# A nanobody against a tRNA synthetase RNA-binding protein

Our target was a tRNA synthetase RNA-binding protein, or possibly one domain of it.

Target sequence: MTRRESSRATGQPPSQGSGAEETVEIREGTIRLGQLLKLASLVEDGVEAAELIRHGLVKVNGEIEERRGRQLGVGDSVEVNGQRVRLVPQS

The site centred on a target helix bearing Val47, Glu48, Ala50, Glu51, Leu52, Arg54 and His55. Nearby loops added Glu44, Asp45, Leu57 and Asn81, making a largely acidic surface with hydrophobic patches.

Starting nanobody: QLQLVESGGGLVQAGGSLRLSCTASGSAYFMGWFRQGPGKEREFVAYIFISRGRTYYADSVKGRFTISRDNAKNTLYLQMNSLKSEDTAVYYCAALPDGADPHDYVWGKGTRVTVSS

Folding the sequences together gives this model.
Amino acid sequence: MTRRESSRATGQPPSQGSGAEETVEIREGTIRLGQLLKLASLVEDGVEAAELIRHGLVKVNGEIEERRGRQLGVGDSVEVNGQRVRLVPQS
Amino acid sequence: QLQLVESGGGLVQAGGSLRLSCTASGSAYFMGWFRQGPGKEREFVAYIFISRGRTYYADSVKGRFTISRDNAKNTLYLQMNSLKSEDTAVYYCAALPDGADPHDYVWGKGTRVTVSS
């Protein structure tokens, strides 16, 4: 079941730490790729997410993913334009 | 209705450069370039999303092509450097009008780029 909860309160330091891994906390089970992209601020909205996924511009765990409904869980990584985030449990 | 007019295509030697232009008659959520080579499917080249200026490129053109936009003139550019014969294609400007459903692109008529070796 997917939640729309923002993870901006991940407690992650702003990405000001040089080389610090970007992370996104997820509250439950899985989140769909399109929703994760919005939650992580890798895109501005669902239209941008859909276009990037359709055209192979999003990688999951190092591989191109073209399904907007791809479900992601803790431990998965997502990359767009060289920006990568890893899904972590909510504390 | 949103209309797109491309220009700048032509014949160029491998290693050369060209700049394509696309003027839009109205507002768009994003604009971009696609291309279709002989006997090939149309493929994505580059996008620019208008509000924040985010840009995205196909892997095959990263580092060689640069998409940009003149906001005042509503004109999209594609600077193509280090051209290769595999870049030979008809290049199409595309835009998603504000409020349109995803993938309901408006397309230009295309401009042909031929890269000779």

Each round compared a variant with the parent sequence, the best design up to that point. Every structure and effect on binding came from a computational model's assessment of the interface, and none was measured.

## Histidine in place of Phe30, tyrosine in place of Ser51, phenylalanine in place of Arg54

We began with three binder positions. Phe30 rested against the target's Glu51, Ser51 hydrogen-bonded to its Glu44, and the binder's Arg54 grazed the surface nearby. The substitutions were predicted to impair binding severely. No reliable bound arrangement emerged, and the blame could not be divided among them.

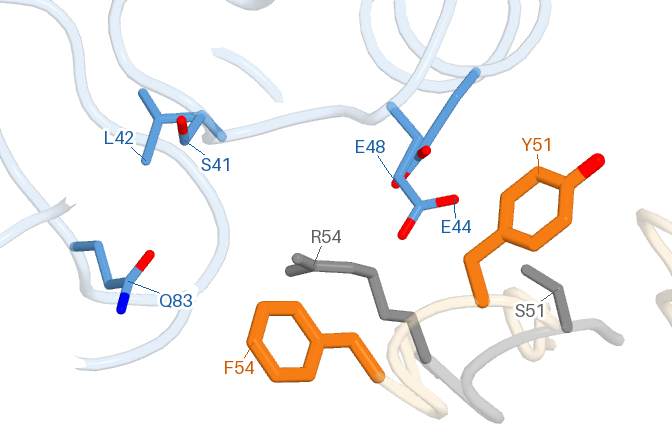
Phenylalanine in place of binder Arg54 and tyrosine in place of Ser51, with old side chains gray, new ones orange, and target residues including Glu44 and Glu48 blue. Here and below, any dashes link polar atoms that lie close in one sampled model; some don't hold up in repeat predictions, and the text doesn't count them.

## Arginine in place of Tyr47, valine in place of Leu96

The binder's Tyr47 hydrogen-bonded to target Glu51 and His55, while its Leu96 brushed target Val47. This pair underperformed badly in silico, leaving the nanobody's placement uncertain. Adding positive charge near an acidic surface was evidently no guarantee.

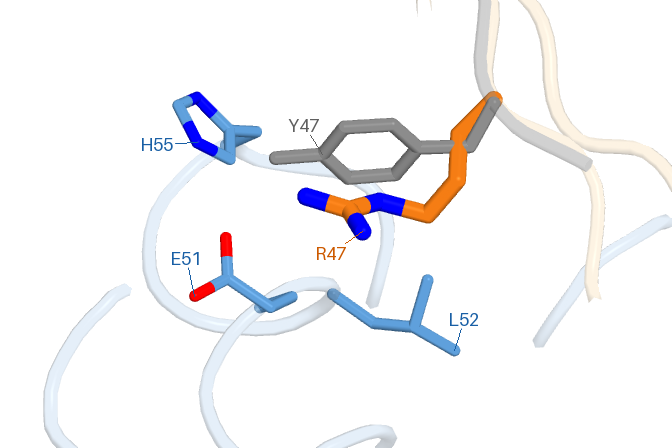
Arginine in place of Tyr47, overlaid on the parent's pose, near target Glu51, Leu52 and His55.

## Alanine in place of Tyr105

The binder's Tyr105 lay against target Glu51 and hydrogen-bonded to both it and His55. With alanine there, the modelled interface deteriorated sharply, and no dependable complex remained. A methyl group presumably lacked the reach and polarity to engage those residues.

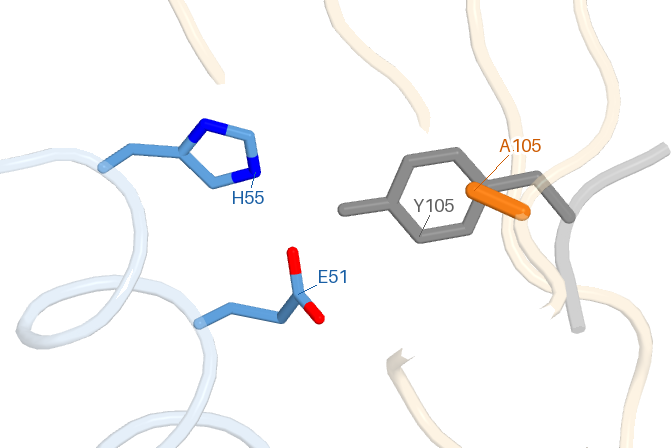
Alanine in place of Tyr105, with target Glu51 and His55.

## Glycine in place of His103

The binder's His103 leaned on the target's Arg54 and hydrogen-bonded to it. Glycine was predicted to improve binding, and this variant became the parent sequence. The backbone at 103 now hydrogen-bonded to target Glu51, and the binder's Pro102 settled against target Ala50. Being small and flexible, glycine probably let the loop approach the helix.

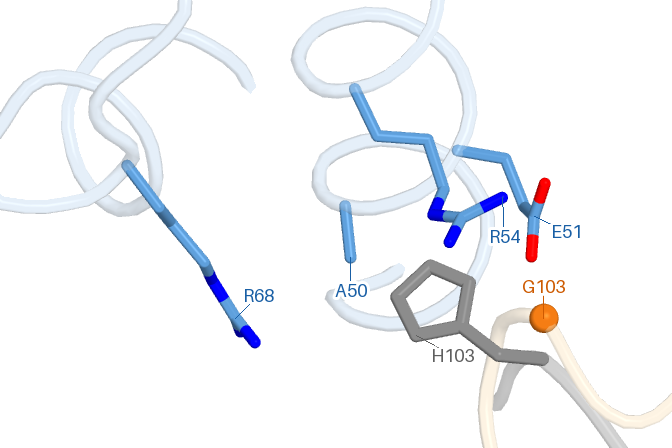
Glycine in place of His103, near target Ala50, Glu51 and Arg54.

## Phenylalanine in place of Tyr47, histidine in place of Tyr56, leucine in place of Tyr105

All three binder tyrosines made hydrogen bonds: Tyr47 to target Glu51 and His55, Tyr105 to those and target Arg54, and Tyr56 to target Glu48. The variant underperformed in silico. His56 kept the bond to Glu48 but lost touch with target Leu57, while Phe47 and Leu105 made no hydrogen bonds to the target. The missing hydroxyls were a plausible cause, though no substitution was isolated.

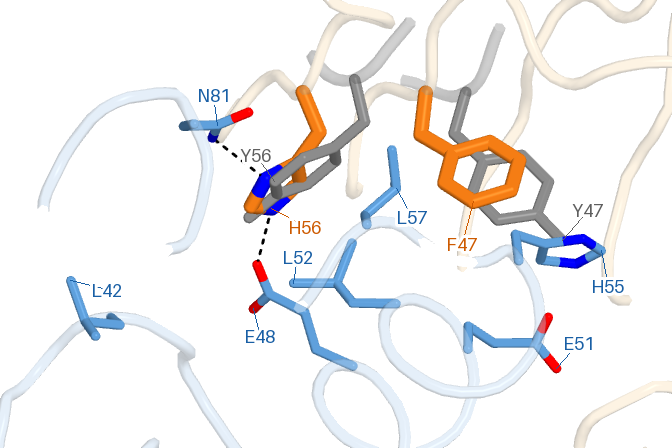
Histidine in place of Tyr56 and phenylalanine in place of Tyr47, near target Glu48, Glu51, His55 and Leu57.

## Lysine in place of Tyr105

In the parent sequence, Tyr105 still hydrogen-bonded to the target's Glu51, Arg54 and His55. Lysine was predicted to strengthen binding and was carried forward. It formed a salt bridge with Glu51, which apparently outweighed the like charge of target Arg54 and the loss of the binder's Pro102 and Gly103 contacts. Unlike alanine or leucine, it could offer that glutamate a polar partner.

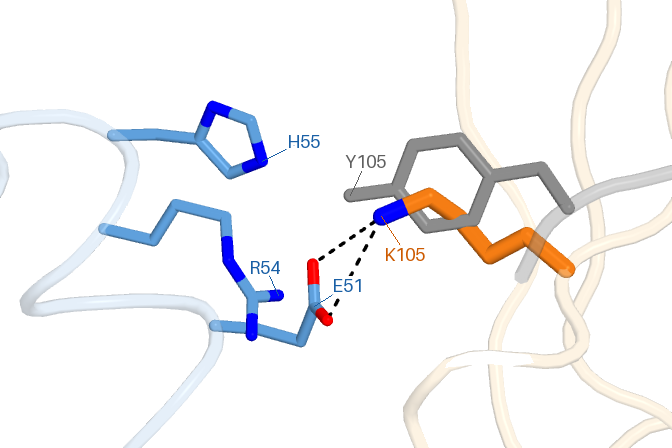
Lysine in place of Tyr105, beside target Glu51, Arg54 and His55.

## Leucine in place of Tyr29, histidine in place of Tyr47

The binder's Tyr29 hydrogen-bonded to target Asp45 and touched Val47, while its Tyr47 engaged target Glu51 and His55. The modelled interface deteriorated greatly, and the nanobody could not be placed with confidence. Shorter side chains may have left those partners out of reach.

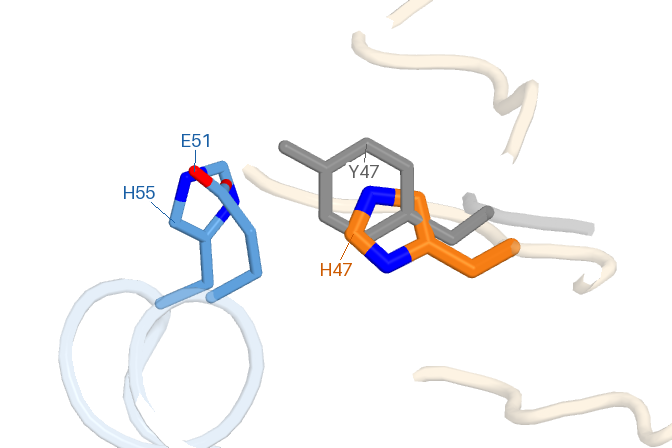
Histidine in place of Tyr47, with target Glu51 and His55.

## Serine in place of Phe30

The ring of binder Phe30 rested on target Glu51. Serine was predicted to weaken binding. It scarcely reached the glutamate, and the binder's Tyr47 lost its hydrogen bond to target His55. New packing by binder Phe49, Leu96 and Pro102 seemingly did not compensate in this parent sequence.

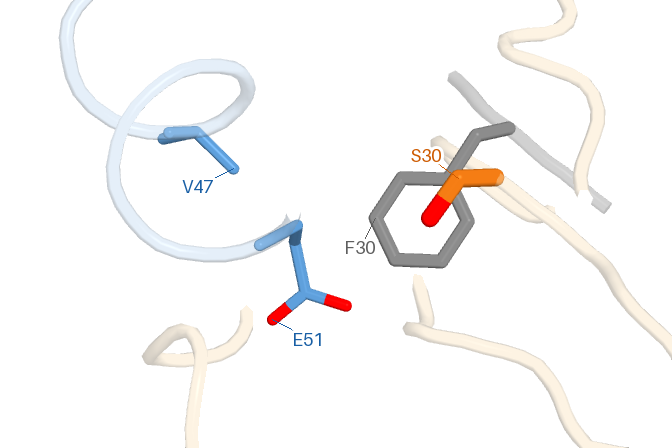
Serine in place of Phe30, near target Val47 and Glu51.

## Histidine in place of Phe30 and Tyr47, tryptophan in place of Arg54

The binder's Phe30 and Tyr47 both touched target Glu51, and its Arg54 by now formed a salt bridge with target Glu48. In silico, this combination underperformed by a wide margin. It gave no trustworthy structure, although tryptophan could not have preserved the salt bridge.

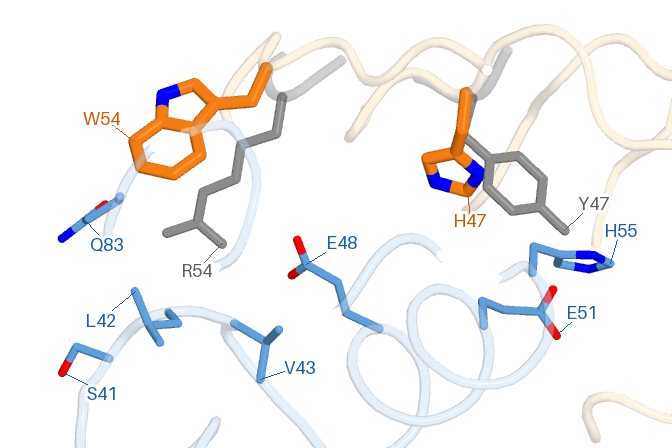
Tryptophan in place of binder Arg54 and histidine in place of Tyr47, overlaid on the parent's pose, near target Glu48, Glu51 and His55.

## Lysine in place of Phe30, methionine in place of Leu96

Binder Phe30 still lay on target Glu51, and binder Leu96 only skimmed target Val47. These substitutions were predicted to weaken binding greatly. The model found no convincing placement, so there were no contacts to explain why.

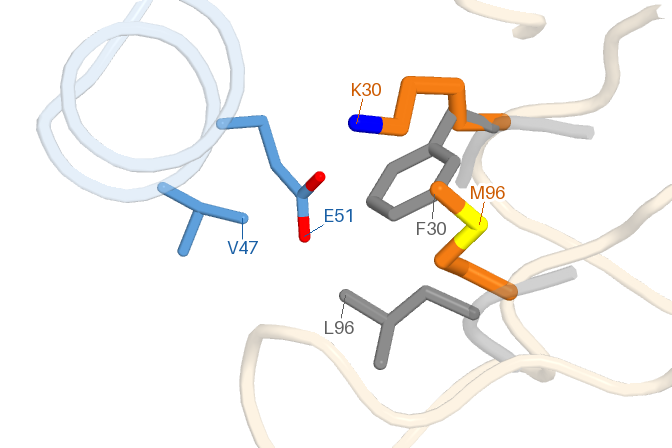
Lysine in place of Phe30 and methionine in place of Leu96, with target Val47 and Glu51.

## Tryptophan in place of Tyr29, arginine in place of Tyr47, threonine in place of Lys105

On the binder, Tyr29 met target Asp45 and Val47, Tyr47 met target Glu51 and His55, and Lys105 paired with Glu51. The modelled interface deteriorated drastically, with no reliable complex. Disturbing several partners of Glu51 together may have been too much.

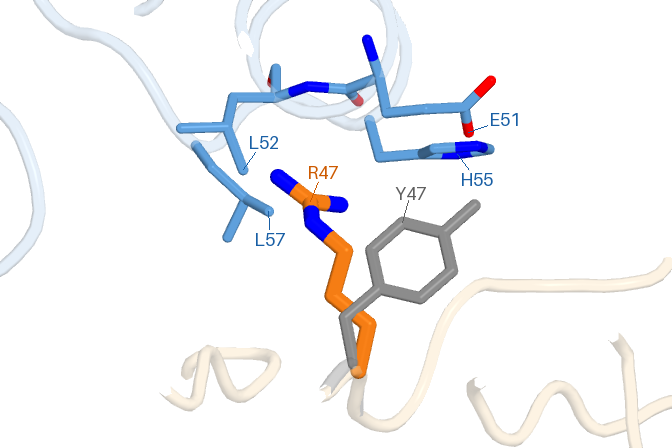
Arginine in place of Tyr47, overlaid on the parent's pose, near target Glu51, His55 and Leu57.

## Lysine in place of Tyr29, serine in place of Phe30, tyrosine in place of Lys105

Here the binder's Tyr29 was hydrogen-bonded to target Asp45, while its Phe30 and Lys105 contacted target Glu51. The variant outperformed the parent sequence in silico and replaced it.

Lys29 formed a salt bridge with Asp45 and kept the contact with target Val47, a good match for a charged tip on a hydrocarbon stem. Ser30 made no lasting contact, and binder Tyr47 let go of target His55, but Tyr105 hydrogen-bonded to Glu51 and His55. The binder's Leu96, Pro102 and Gly103 also engaged the helix. Since Ser30 and Tyr105 had each been the poorer option earlier, either Lys29 or the combination probably made the difference.

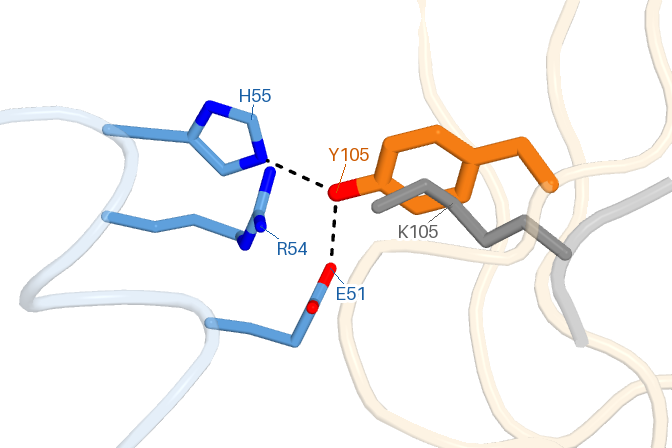
Tyrosine in place of Lys105, beside target Glu51, Arg54 and His55.

## Tyrosine in place of Lys29, glycine in place of Ser30, isoleucine in place of Arg54

The binder's Lys29 and Arg54 formed salt bridges with target Asp45 and Glu48 respectively, while its Ser30 had no steady partner. The changes were predicted to impair binding heavily. Tyr29 hydrogen-bonded to Asp45, but neither Gly30 nor Ile54 held on to the target. Losing positive charge was a likely cause, even though binder Arg52 picked up a salt bridge with Glu48.

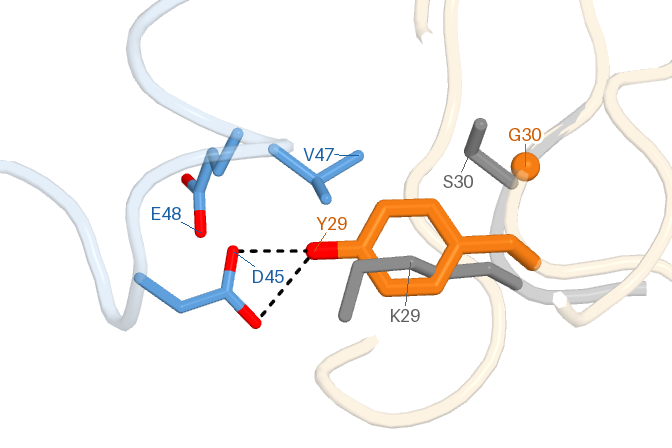
Tyrosine in place of Lys29 and glycine in place of Ser30, near target Asp45, Val47 and Glu48.

## Asparagine in place of Tyr47, histidine in place of Arg52

Binder Tyr47 touched and hydrogen-bonded to target Glu51, and binder Arg52 made a salt bridge with target Glu44. The modelled interface improved, and both substitutions were kept. His52 lay against Glu44 and hydrogen-bonded to target Glu48, while the binder's Ser51 regained its bond to Glu44. Asn47 had no persistent contact. The new hydrogen bonds may have helped, and Tyr47 had perhaps become dispensable once it left target His55, but neither change was tested alone.

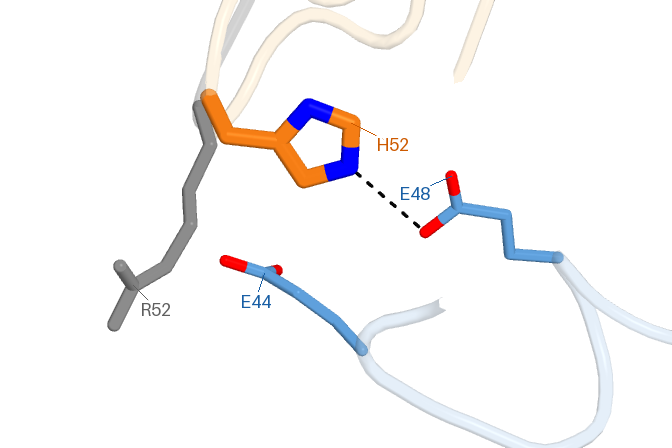
Histidine in place of Arg52, with target Glu44 and Glu48.

## Isoleucine in place of Tyr56

The binder's Tyr56 hydrogen-bonded to target Glu48 and nestled against Leu52, Leu57 and Asn81. Isoleucine underperformed severely in silico. It touched the leucines and target Glu51 but lost Glu48 and Asn81, and the salt bridge from binder Lys29 disappeared too. This position seemed to need a polar group as well as hydrophobic bulk.

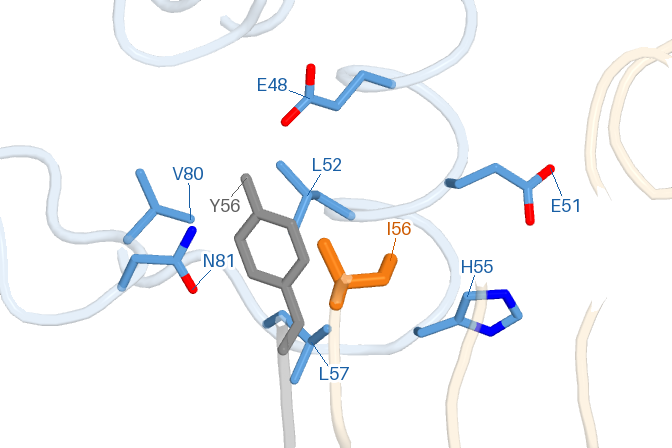
Isoleucine in place of Tyr56, near target Glu48, Leu52, Leu57 and Asn81.

## Tryptophan in place of Pro102

Binder Pro102 sat against the target's Val47 and Ala50. Tryptophan was predicted to impair binding. It spread over target Ala50, Glu51 and Arg54 but gave up Val47. Proline's compact, rigid ring may have mattered more than extra surface.

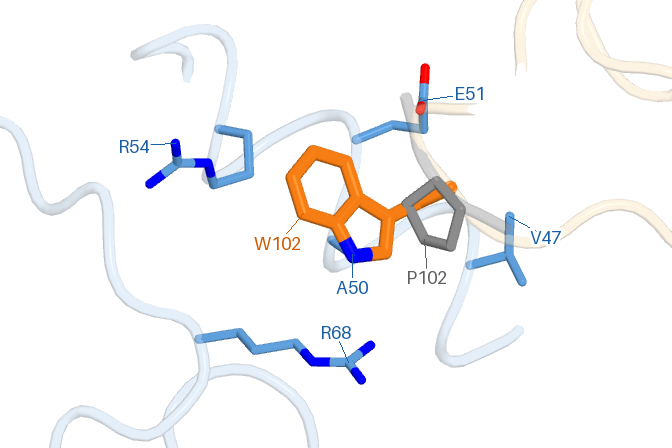
Tryptophan in place of Pro102, with target Val47, Ala50, Glu51 and Arg54.

## Glycine in place of Phe49

The binder's Phe49 lay across target Glu48 and Glu51. With glycine, the modelled interface deteriorated. The position no longer made steady contact, suggesting that the ring had usefully covered the nonpolar stems of those glutamates.

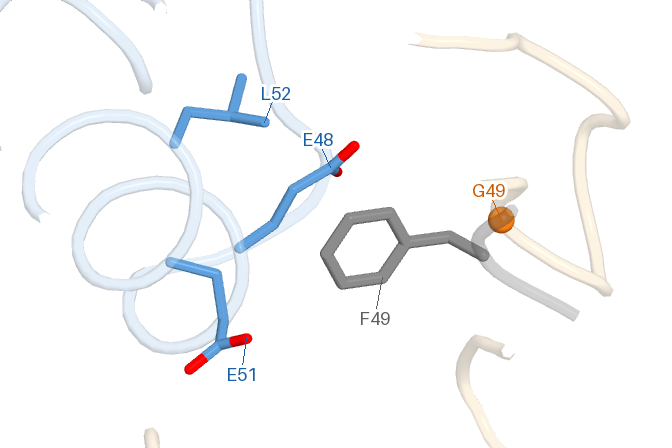
Glycine in place of Phe49, near target Glu48, Glu51 and Leu52.

## Threonine in place of Leu96

Binder Leu96 pressed against target Glu51. Threonine was predicted to weaken binding markedly. The binder's Thr96 and Ser30 now hydrogen-bonded to Glu51, while its Gly103 and Tyr105 lost their bonds to it. The new partners appeared to displace a better arrangement.

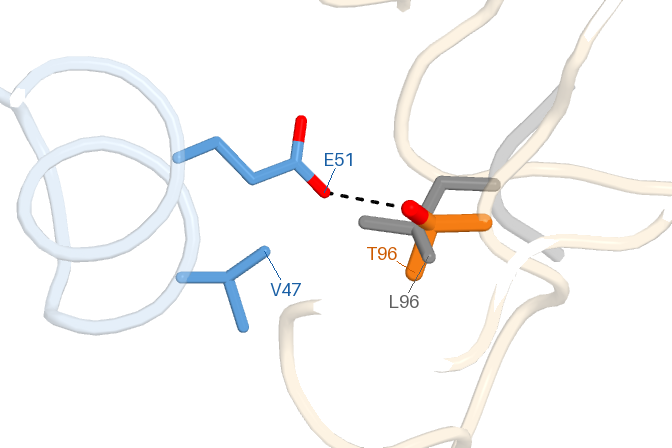
Threonine in place of Leu96, with target Val47 and Glu51.

## The best design and what the predictions favored

The best design came from the round that introduced Asn47 and His52, and it also carried Lys29, Ser30 and Gly103. It far outperformed the starting nanobody in silico, with a confidently predicted interface.

Final sequence: QLQLVESGGGLVQAGGSLRLSCTASGSAKSMGWFRQGPGKEREFVANIFISHGRTYYADSVKGRFTISRDNAKNTLYLQMNSLKSEDTAVYYCAALPDGADPGDYVWGKGTRVTVSS

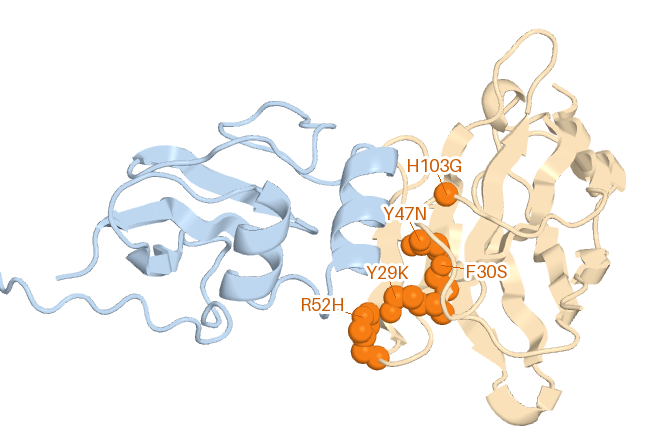
The whole final complex, with the target pale blue, the binder pale orange, and side chains that differ from the start as orange spheres.

So what did this target want from a binder? Along its acidic stretch, the predictions favored well-placed positive charges and hydrogen-bond donors: binder Lys29 facing target Asp45, binder Arg54 and His52 facing target Glu48, and binder Ser51 facing target Glu44. They also favored aromatic rings, with Tyr56 combining packing and hydrogen bonding, and Phe49 covering glutamate stems. The binder's Phe34 and Phe44 touched target His55 but were never varied.

Around target Glu51, the predictions favored a nonpolar leucine at binder position 96, compact proline at 102, glycine at 103, and a long hydrogen-bond donor at 105, either tyrosine or lysine. Positions 30 and 47 depended on context, accepting smaller polar residues only alongside certain other changes. The predictions argued against stripping the side chain from 49 or 105, putting a purely hydrophobic residue at 56, enlarging 102, or adding a competing hydroxyl at 96.